# Designing a minibinder against the vipoxin A chain

The target is the acidic phospholipase A2 homolog vipoxin A chain from Vipera ammodytes meridionalis.

Target sequence: NLFQFGDMILQKTGKEAVHSYAIYGCYCGWGGQGRAQDATDRCCFAQDCCYGRVNDCNPKTATYTYSFENGDIVCGDNDLCLRAVCECDRAAAICLGENVNTYDKNYEYYSISHCTEESEQC

Starting binder sequence: NKKEFKKAAKKLKKFIKKSKEIDKEEKDFLLQALEEAEDIYDSGEDLKEAYEKLLMAAAIFFRKTQNEEVKKMLFYFLKIQ

Folding the sequences together gives this model.
């Protein structure tokens, strides 16, 4: 679920998920539209695309099993759909961590009204 | 403070229950998260976690519904104006 994803974000970036990523750019947070604004936002766009490939459970609310081992995210014993959601979140958290050096505070609390370009396709 | 936390949680629950823009599963998820946030707050053991759950639920609801009152609540607690 999104709270579990928030834990992964903190682990991989050192940043609090709500403050830094819940309303970032055009795609970080629930939903999204327009063009991804930077590398961090593109991680969130990719996560949204990953969620779109999941059909047998709700990727935002489904609770999966996971753990942290030596700084790595380990998706635990899950059914097929929950495993897929966990892998989406893991990949996104890794992506956010890899791009934290270009995190731009100007995209914190970014108004969706600025996301006026044609929405990107997965 | 406790008064502000409880008022915000109550108001957010009301908006969630009345919304026609989120389905029952999403409502139940957000409402349960808010109950957990209040329980954590009442325990006094981790007020940061209580606020994090409250604010995450508010952010989720706001991004989905664009509710202006929830936006104001969220930005108030995040100290953005």
């Amino acid at each position: 679920n999104l709270f579990q994803f928030g834990d992964m974000i903190l682990q991989k970036t050192g940043k609090e998920a709500v403050h830094s990523y819940a309303i970032y750019g055009c795609y970080c947070g629930w939903g999204g539209q327009g063009r991804a604004q930077d590398a961090t936002d593109r991680c969130c766009f990719a996560q949204d695309c990953c969620y779109g490939r999941v059909n047998d459970c709700n990727p935002k609310t489904a609770t999966y099993t996971y753990s942290f081992e030596n700084g790595d995210i380990v998706c635990g014993d899950n059914d097929l759909c929950l495993r897929a959601v966990c892998e989406c979140d893991r990949a996104a958290a890794i992506c956010l961590g890899e791009n934290v050096n270009t995190y731009d505070k100007n995209y914190e609390y970014y108004s969706i009204s600025h996301c006026t370009e044609e929405s990107e396709q997965c | 403070n406790k008064k502000e936390f409880k008022k915000a949680a109550k108001k957010l629950k009301k908006f969630i229950k009345k919304s026609k823009e989120i389905d029952k599963e999403e409502k139940d998820f957000l409402l349960q998260a808010l109950e957990e946030a209040e329980d954590i707050y009442d325990s006094g053991e981790d007020l940061k976690e209580a606020y994090e759950k409250l604010l995450m639920a508010a952010a989720i609801f706001f991004r989905k519904t664009q509710n202006e009152e929830v936006k104001k609540m969220l930005f108030y607690f995040l100290k953005i104006q």

None of these binders has been made or tested, so every structure and binding outcome is a prediction.

## Variant 1

Problem: Is the binder with A33S, L55F and F62R worth synthesizing for tighter binding?

Solution: No, it is predicted to bind far worse. In the starting binder, Ala33 rests on target Phe3 and Phe62 on target Ile23, while Leu55 grazes target Val18. The variant cannot be placed reliably, perhaps because two nonpolar contact residues become polar.

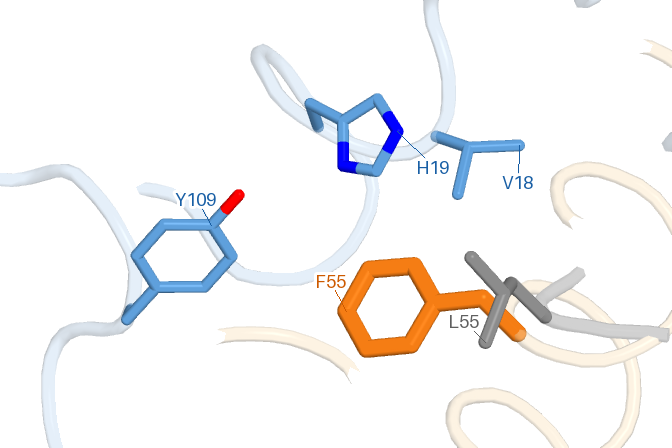
L55F near target Val18, His19 and Tyr109, with the old side chain gray, the new one orange and target residues blue. These views use one predicted model apiece and draw its polar contacts as dashes; a bond that most other predictions lack is treated as absent in the text.

## Variant 2

Problem: Which way does affinity move with F29T and F62K?

Solution: Sharply downward, by prediction. Binder Phe29 normally lies against target Asn1, Phe3 and Thr61, and Phe62 against target Ile23. No dependable binding arrangement emerges, suggesting that small threonine and charged lysine together substitute poorly for these rings.

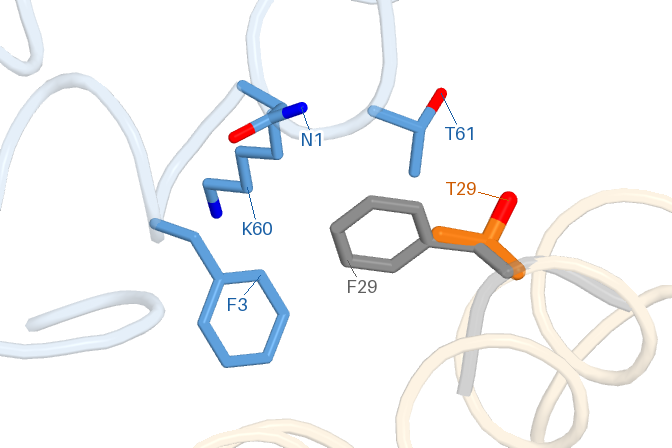
F29T, overlaid on the parent pose, with target Asn1, Phe3 and Thr61.

## Variant 3

Problem: How does predicted affinity change with E52Y?

Solution: It rises greatly, and this becomes the parent sequence. Binder Glu52 sits near the similarly charged target Glu16. Tyrosine instead hydrogen-bonds to the target's Phe3 backbone and contacts its Phe3, Gly6 and Val18. Binder Leu55 also settles against that valine. Relieved repulsion and better packing probably outweigh the lost salt bridge between binder Lys48 and target Glu16.

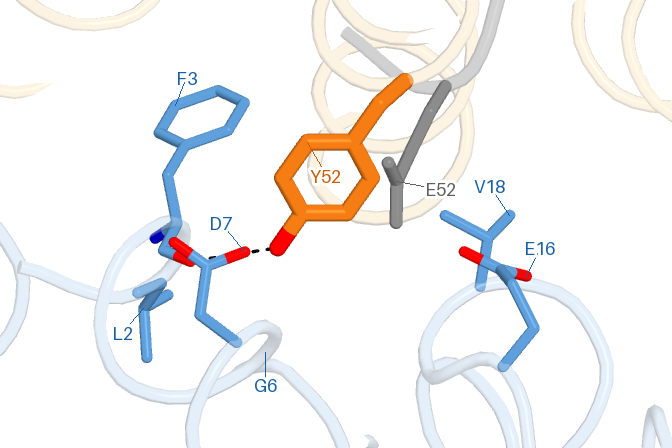
E52Y with target Phe3, Gly6, Glu16 and Val18.

## Variant 4

Problem: Does A57I reduce affinity?

Solution: Yes, predicted affinity decreases. Isoleucine presses against target Phe3, which alanine only brushes, and binder Met56 gains target Ala17. However, binder Tyr52 loses its hydrogen bond and packing with target Phe3, and Leu55 leaves target Val18. In this parent sequence, the exchange seems unfavorable.

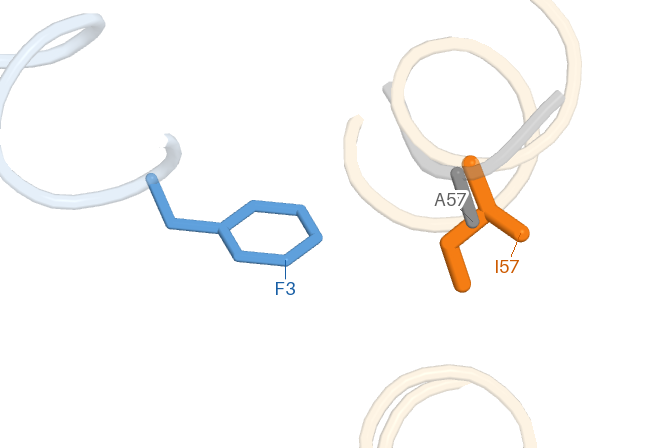
A57I beside target Phe3.

## Variant 5

Problem: Would F29L with A33V help or hurt the interaction?

Solution: The pair is expected to hurt badly. Both original residues meet target Phe3 from binder helix 2, and the variant yields no trustworthy complex. Since both replacements remain hydrophobic, shape probably matters here too.

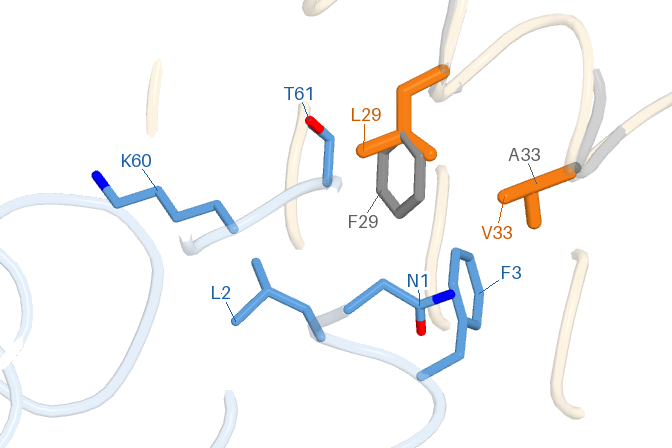
F29L and A33V, overlaid on the parent pose, with target Asn1, Phe3 and Thr61.

## Variant 6

Problem: What is the binding consequence of I40E, I60A and Q81N?

Solution: Predicted binding is enhanced, and all three enter the parent sequence. Binder positions 40 and 81 make no lasting target contact before or after. Shrinking binder Ile60 gives up target Leu2 but keeps Trp30. Binder Phe29 now reaches both, and binder Leu30 meets target Trp30. Alanine may let helix 2 approach more closely, though its effect is not isolated.

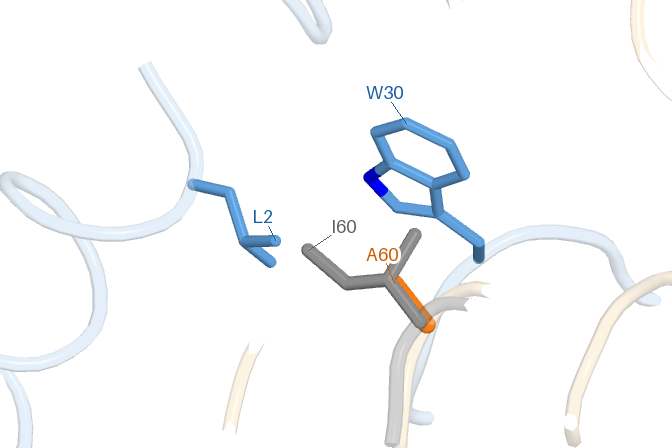
I60A with target Leu2 and Trp30.

## Variant 7

Problem: If tighter binding is the goal, is A59F with R63F worth making?

Solution: No, computed binding is much weaker. Both original residues touch target Ile23. Binder Arg63 also contacts target Gly29 and Trp30 and hydrogen-bonds to the target backbone at Tyr24, Gly25, Cys26, Cys28 and Tyr110. A phenyl ring cannot form those bonds, and bulk at 59 may crowd the loop. Either could explain why no convincing placement appears.

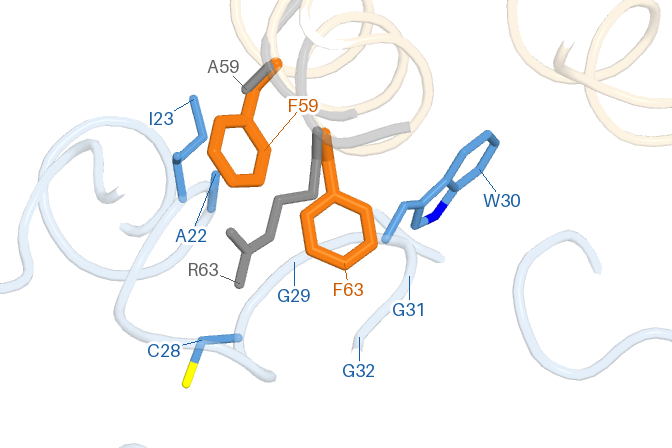
R63F and A59F, overlaid on the parent pose, with target Ile23, Cys28 and Trp30.

## Variant 8

Problem: In which direction do E25D, L55F and L74K move affinity?

Solution: Predicted affinity drops steeply. Binder Glu25 hydrogen-bonds to target Asn58 and Thr61, which the shorter aspartate scarcely reaches. Binder Phe55 retains target Val18, while Lys74 gains packing against target Tyr109 and binder Phe75 loses it. The missing hydrogen bonds are one plausible cause.

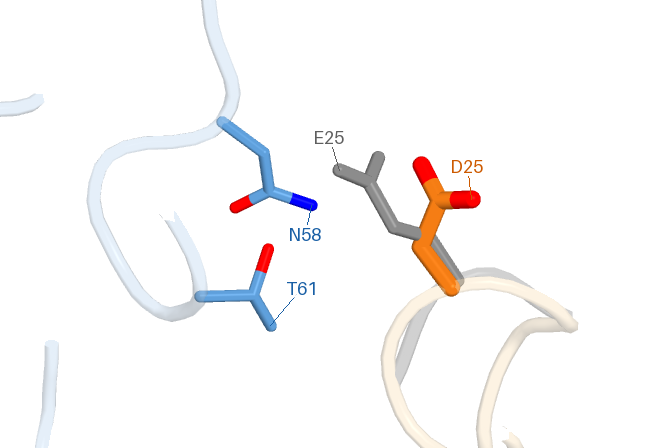
E25D with target Asn58 and Thr61.

## Variant 9

Problem: What happens to predicted affinity with F29W and L78Y?

Solution: It falls a long way. Binder Trp29 keeps phenylalanine's partners except target Asn1, while position 78 trades target Val18 and Tyr109 for packing and a hydrogen bond with His19. Binder Glu26 gains a hydrogen bond to target Trp30, but Glu25, Met56 and Arg63 each lose a contact. The larger rings may unsettle the surrounding fit.

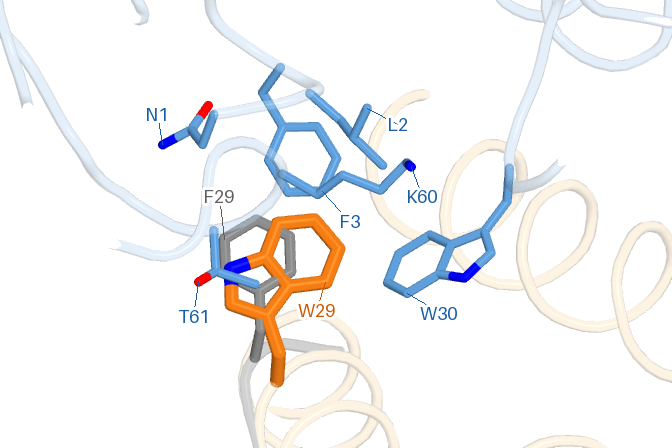
F29W with target Asn1, Leu2, Phe3 and Trp30.

## Variant 10

Problem: Do M56F, Q66S and L74M reduce affinity?

Solution: Yes, modelled affinity decreases greatly. Binder Met56 fits among target Leu2, Phe3, Ala17 and Val18, whereas the stiffer phenylalanine misses Ala17. Shortening binder Gln66 forfeits target Ile112, and position 74 loses its faint contacts. Binder Glu26 gains a salt bridge to target Lys60, apparently too little compensation when binder Glu25 and Phe29 also shed contacts.

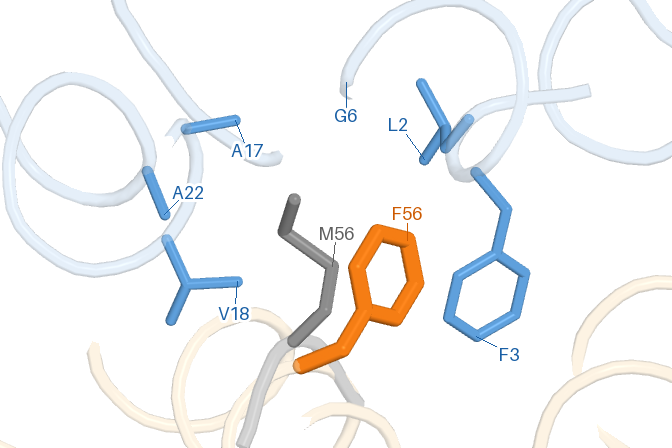
M56F among target Leu2, Phe3, Ala17 and Val18.

## Variant 11

Problem: Would F29S with L55Y help or hurt?

Solution: It is predicted to hurt severely, leaving the binding geometry uncertain. Serine is probably too small and polar to cover target Asn1, Leu2, Phe3, Trp30 and Thr61 as binder Phe29 does. Tyrosine may also fit poorly where binder Leu55 meets target Val18.

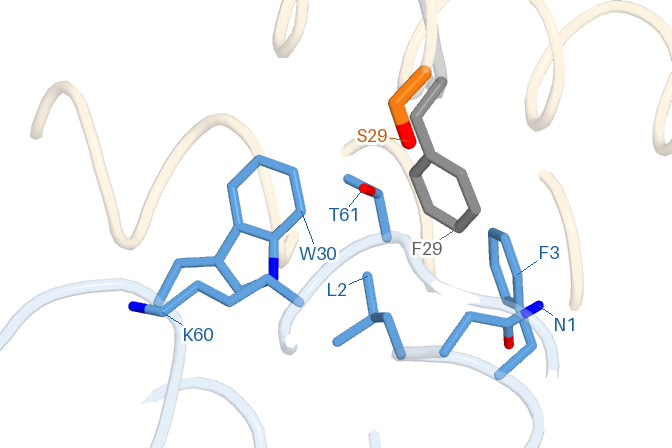
F29S, overlaid on the parent pose, with target Leu2, Phe3 and Trp30.

## Variant 12

Problem: What does I16V mean for binding?

Solution: Expected binding is reduced. Neither side chain at this position in binder helix 1 consistently touches the target, so the contacts do not explain the result.

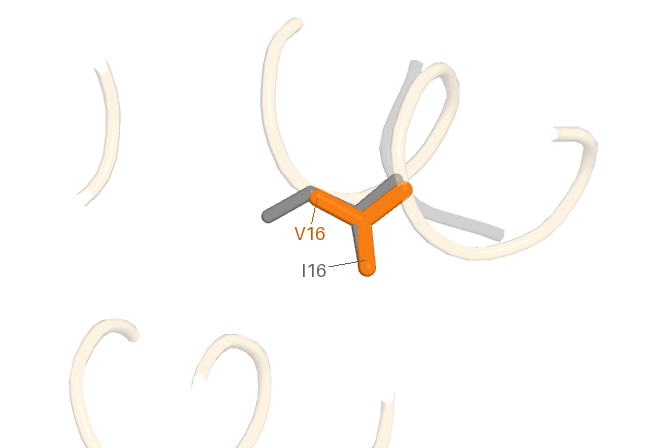
I16V, with no target residue close enough to draw.

## Variant 13

Problem: Does K53W with M56D merit synthesis as a tighter binder?

Solution: No, far poorer binding is predicted, with no credible docked structure. Binder Lys53 leans on target Phe3, and Met56 covers the adjoining hydrophobic patch. Burying a charged aspartate there is likely costly, and the bulky tryptophan may add crowding.

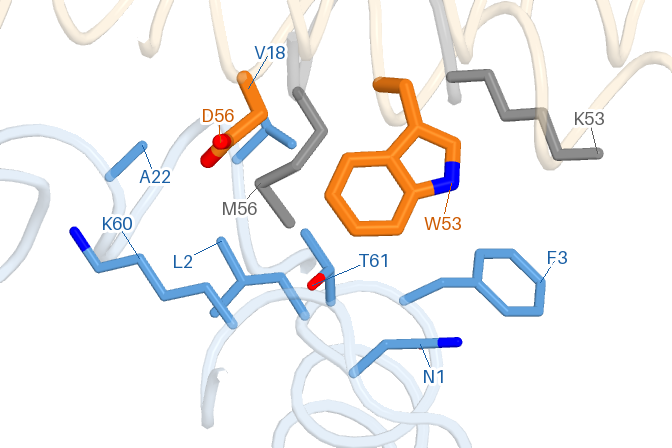
M56D and K53W with target Leu2, Phe3 and Val18.

## Variant 14

Problem: Where does affinity go with L30F and R63E?

Solution: Far downward, in the prediction. Binder position 30 switches from target Trp30 to Leu2. Binder Glu63 forms a salt bridge with target Lys60 and a hydrogen bond to target Gly31, but arginine's backbone network disappears. Glutamate cannot donate hydrogen bonds to carbonyls, which may explain part of the decline. Binder Glu25 also loses target Asn58.

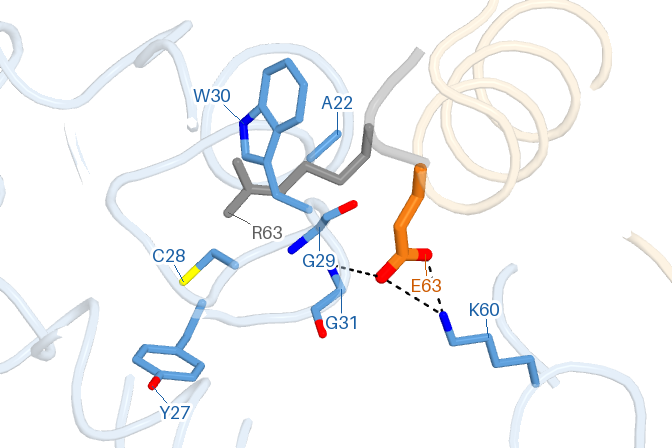
R63E with target Cys28, Trp30, Gly31 and Lys60.

## Variant 15

Problem: How does predicted affinity respond to A57I with K64Q?

Solution: It rises, and both replacements join the parent sequence. Binder position 64 exchanges packing against target Trp30 for a hydrogen bond to target Lys60, which also gains a salt bridge with binder Glu26. Binder Leu78 picks up target His19. Binder Ile57 again meets target Phe3, with the same losses at binder Tyr52 and Leu55 as in variant 4.

Removing a positive charge near target Lys60 may tip the balance. However, the parent sequence has changed since A57I was tried alone, so K64Q cannot take sole credit.

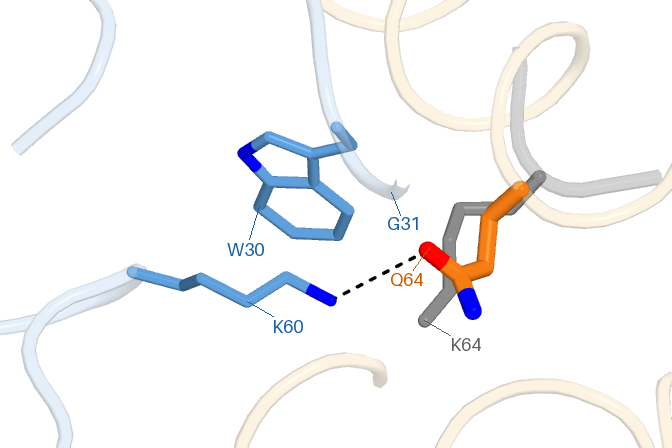
K64Q with target Trp30, Gly31 and Lys60.

## Variant 16

Problem: Does I57R lower affinity?

Solution: Yes, computed affinity plunges, and the binder has no well-defined position on the target. Isoleucine offers target Phe3 a compact nonpolar surface, and long, charged arginine probably fits that space poorly.

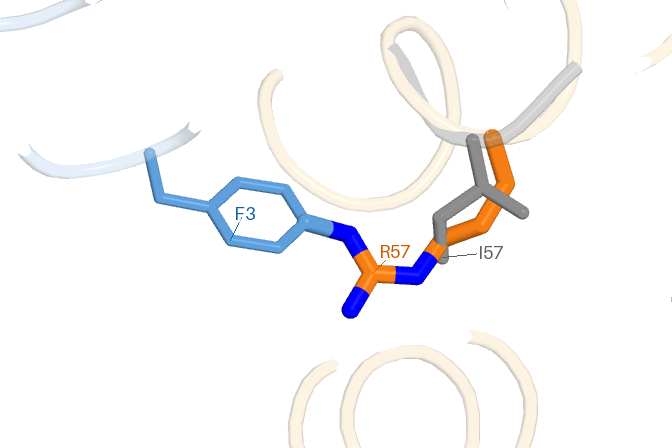
I57R beside target Phe3.

## Variant 17

Problem: Would F29L with R63K help or hurt binding?

Solution: Predicted binding suffers greatly. Binder Leu29 loses the ring's contacts and merely skims target Trp30. Binder Lys63 bonds to the target backbone at Cys28 and Trp30, where arginine reaches Gly25, Cys26 and Cys28. Binder Glu25 and Glu26 lose contacts too, and gains at Glu49, Met56 and Phe62 apparently fail to compensate.

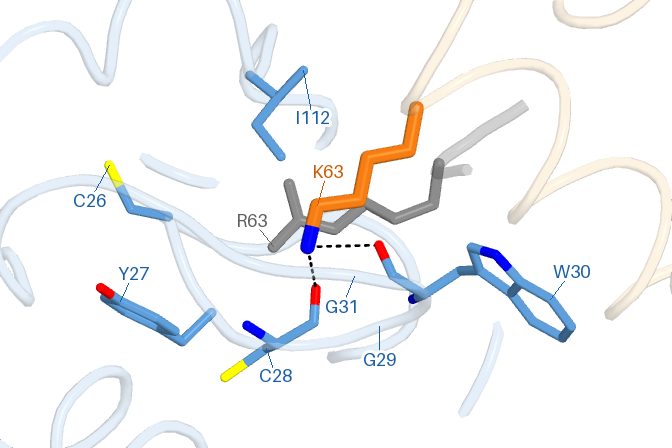
R63K with target Cys26, Cys28, Trp30 and Ile112.

## What the target wants

The best design is variant 15, carrying I40E, E52Y, A57I, I60A, K64Q and Q81N. It is predicted to bind far better than the start, with a confidently modelled interface.

Final sequence: NKKEFKKAAKKLKKFIKKSKEIDKEEKDFLLQALEEAEDEYDSGEDLKEAYYKLLMIAAAFFRQTQNEEVKKMLFYFLKIN

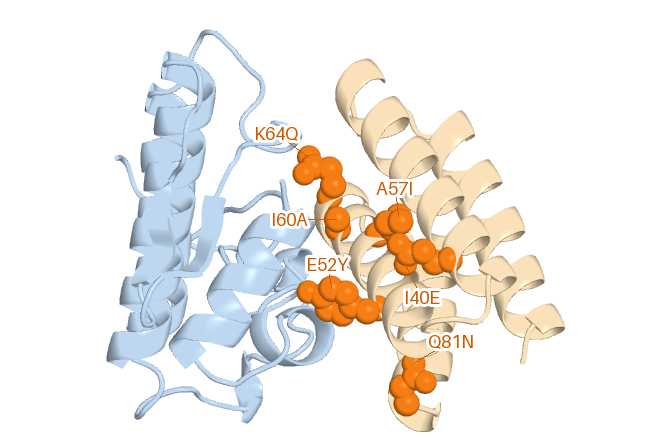
The final complex, with the target pale blue, the binder pale orange and side chains that differ from the start as orange spheres.

The predictions favor closely fitted nonpolar side chains over target Leu2, Phe3 and Val18, particularly binder Phe29 and flexible Met56. The clearest single gain is tyrosine at binder position 52, replacing an acid near target Glu16. Small Ala60, nonpolar Ile57 and neutral Gln64 are supported only in combinations.

Along the target's loops, the predictions favor binder Arg63 for backbone hydrogen bonds, Glu25 for its reach to target Asn58 and Thr61, and Glu26 and Gln64 as partners for target Lys60. Hydrophobic binder Phe62 covers target Ile23, while Phe75 and Leu78 cover target Tyr109.

They disfavor arginine at binder position 57 and, more tentatively, charge at 56 or 62. Every variant replacing binder Phe29 or Arg63 fares far worse, although always alongside other replacements, so even conservative changes there are best avoided.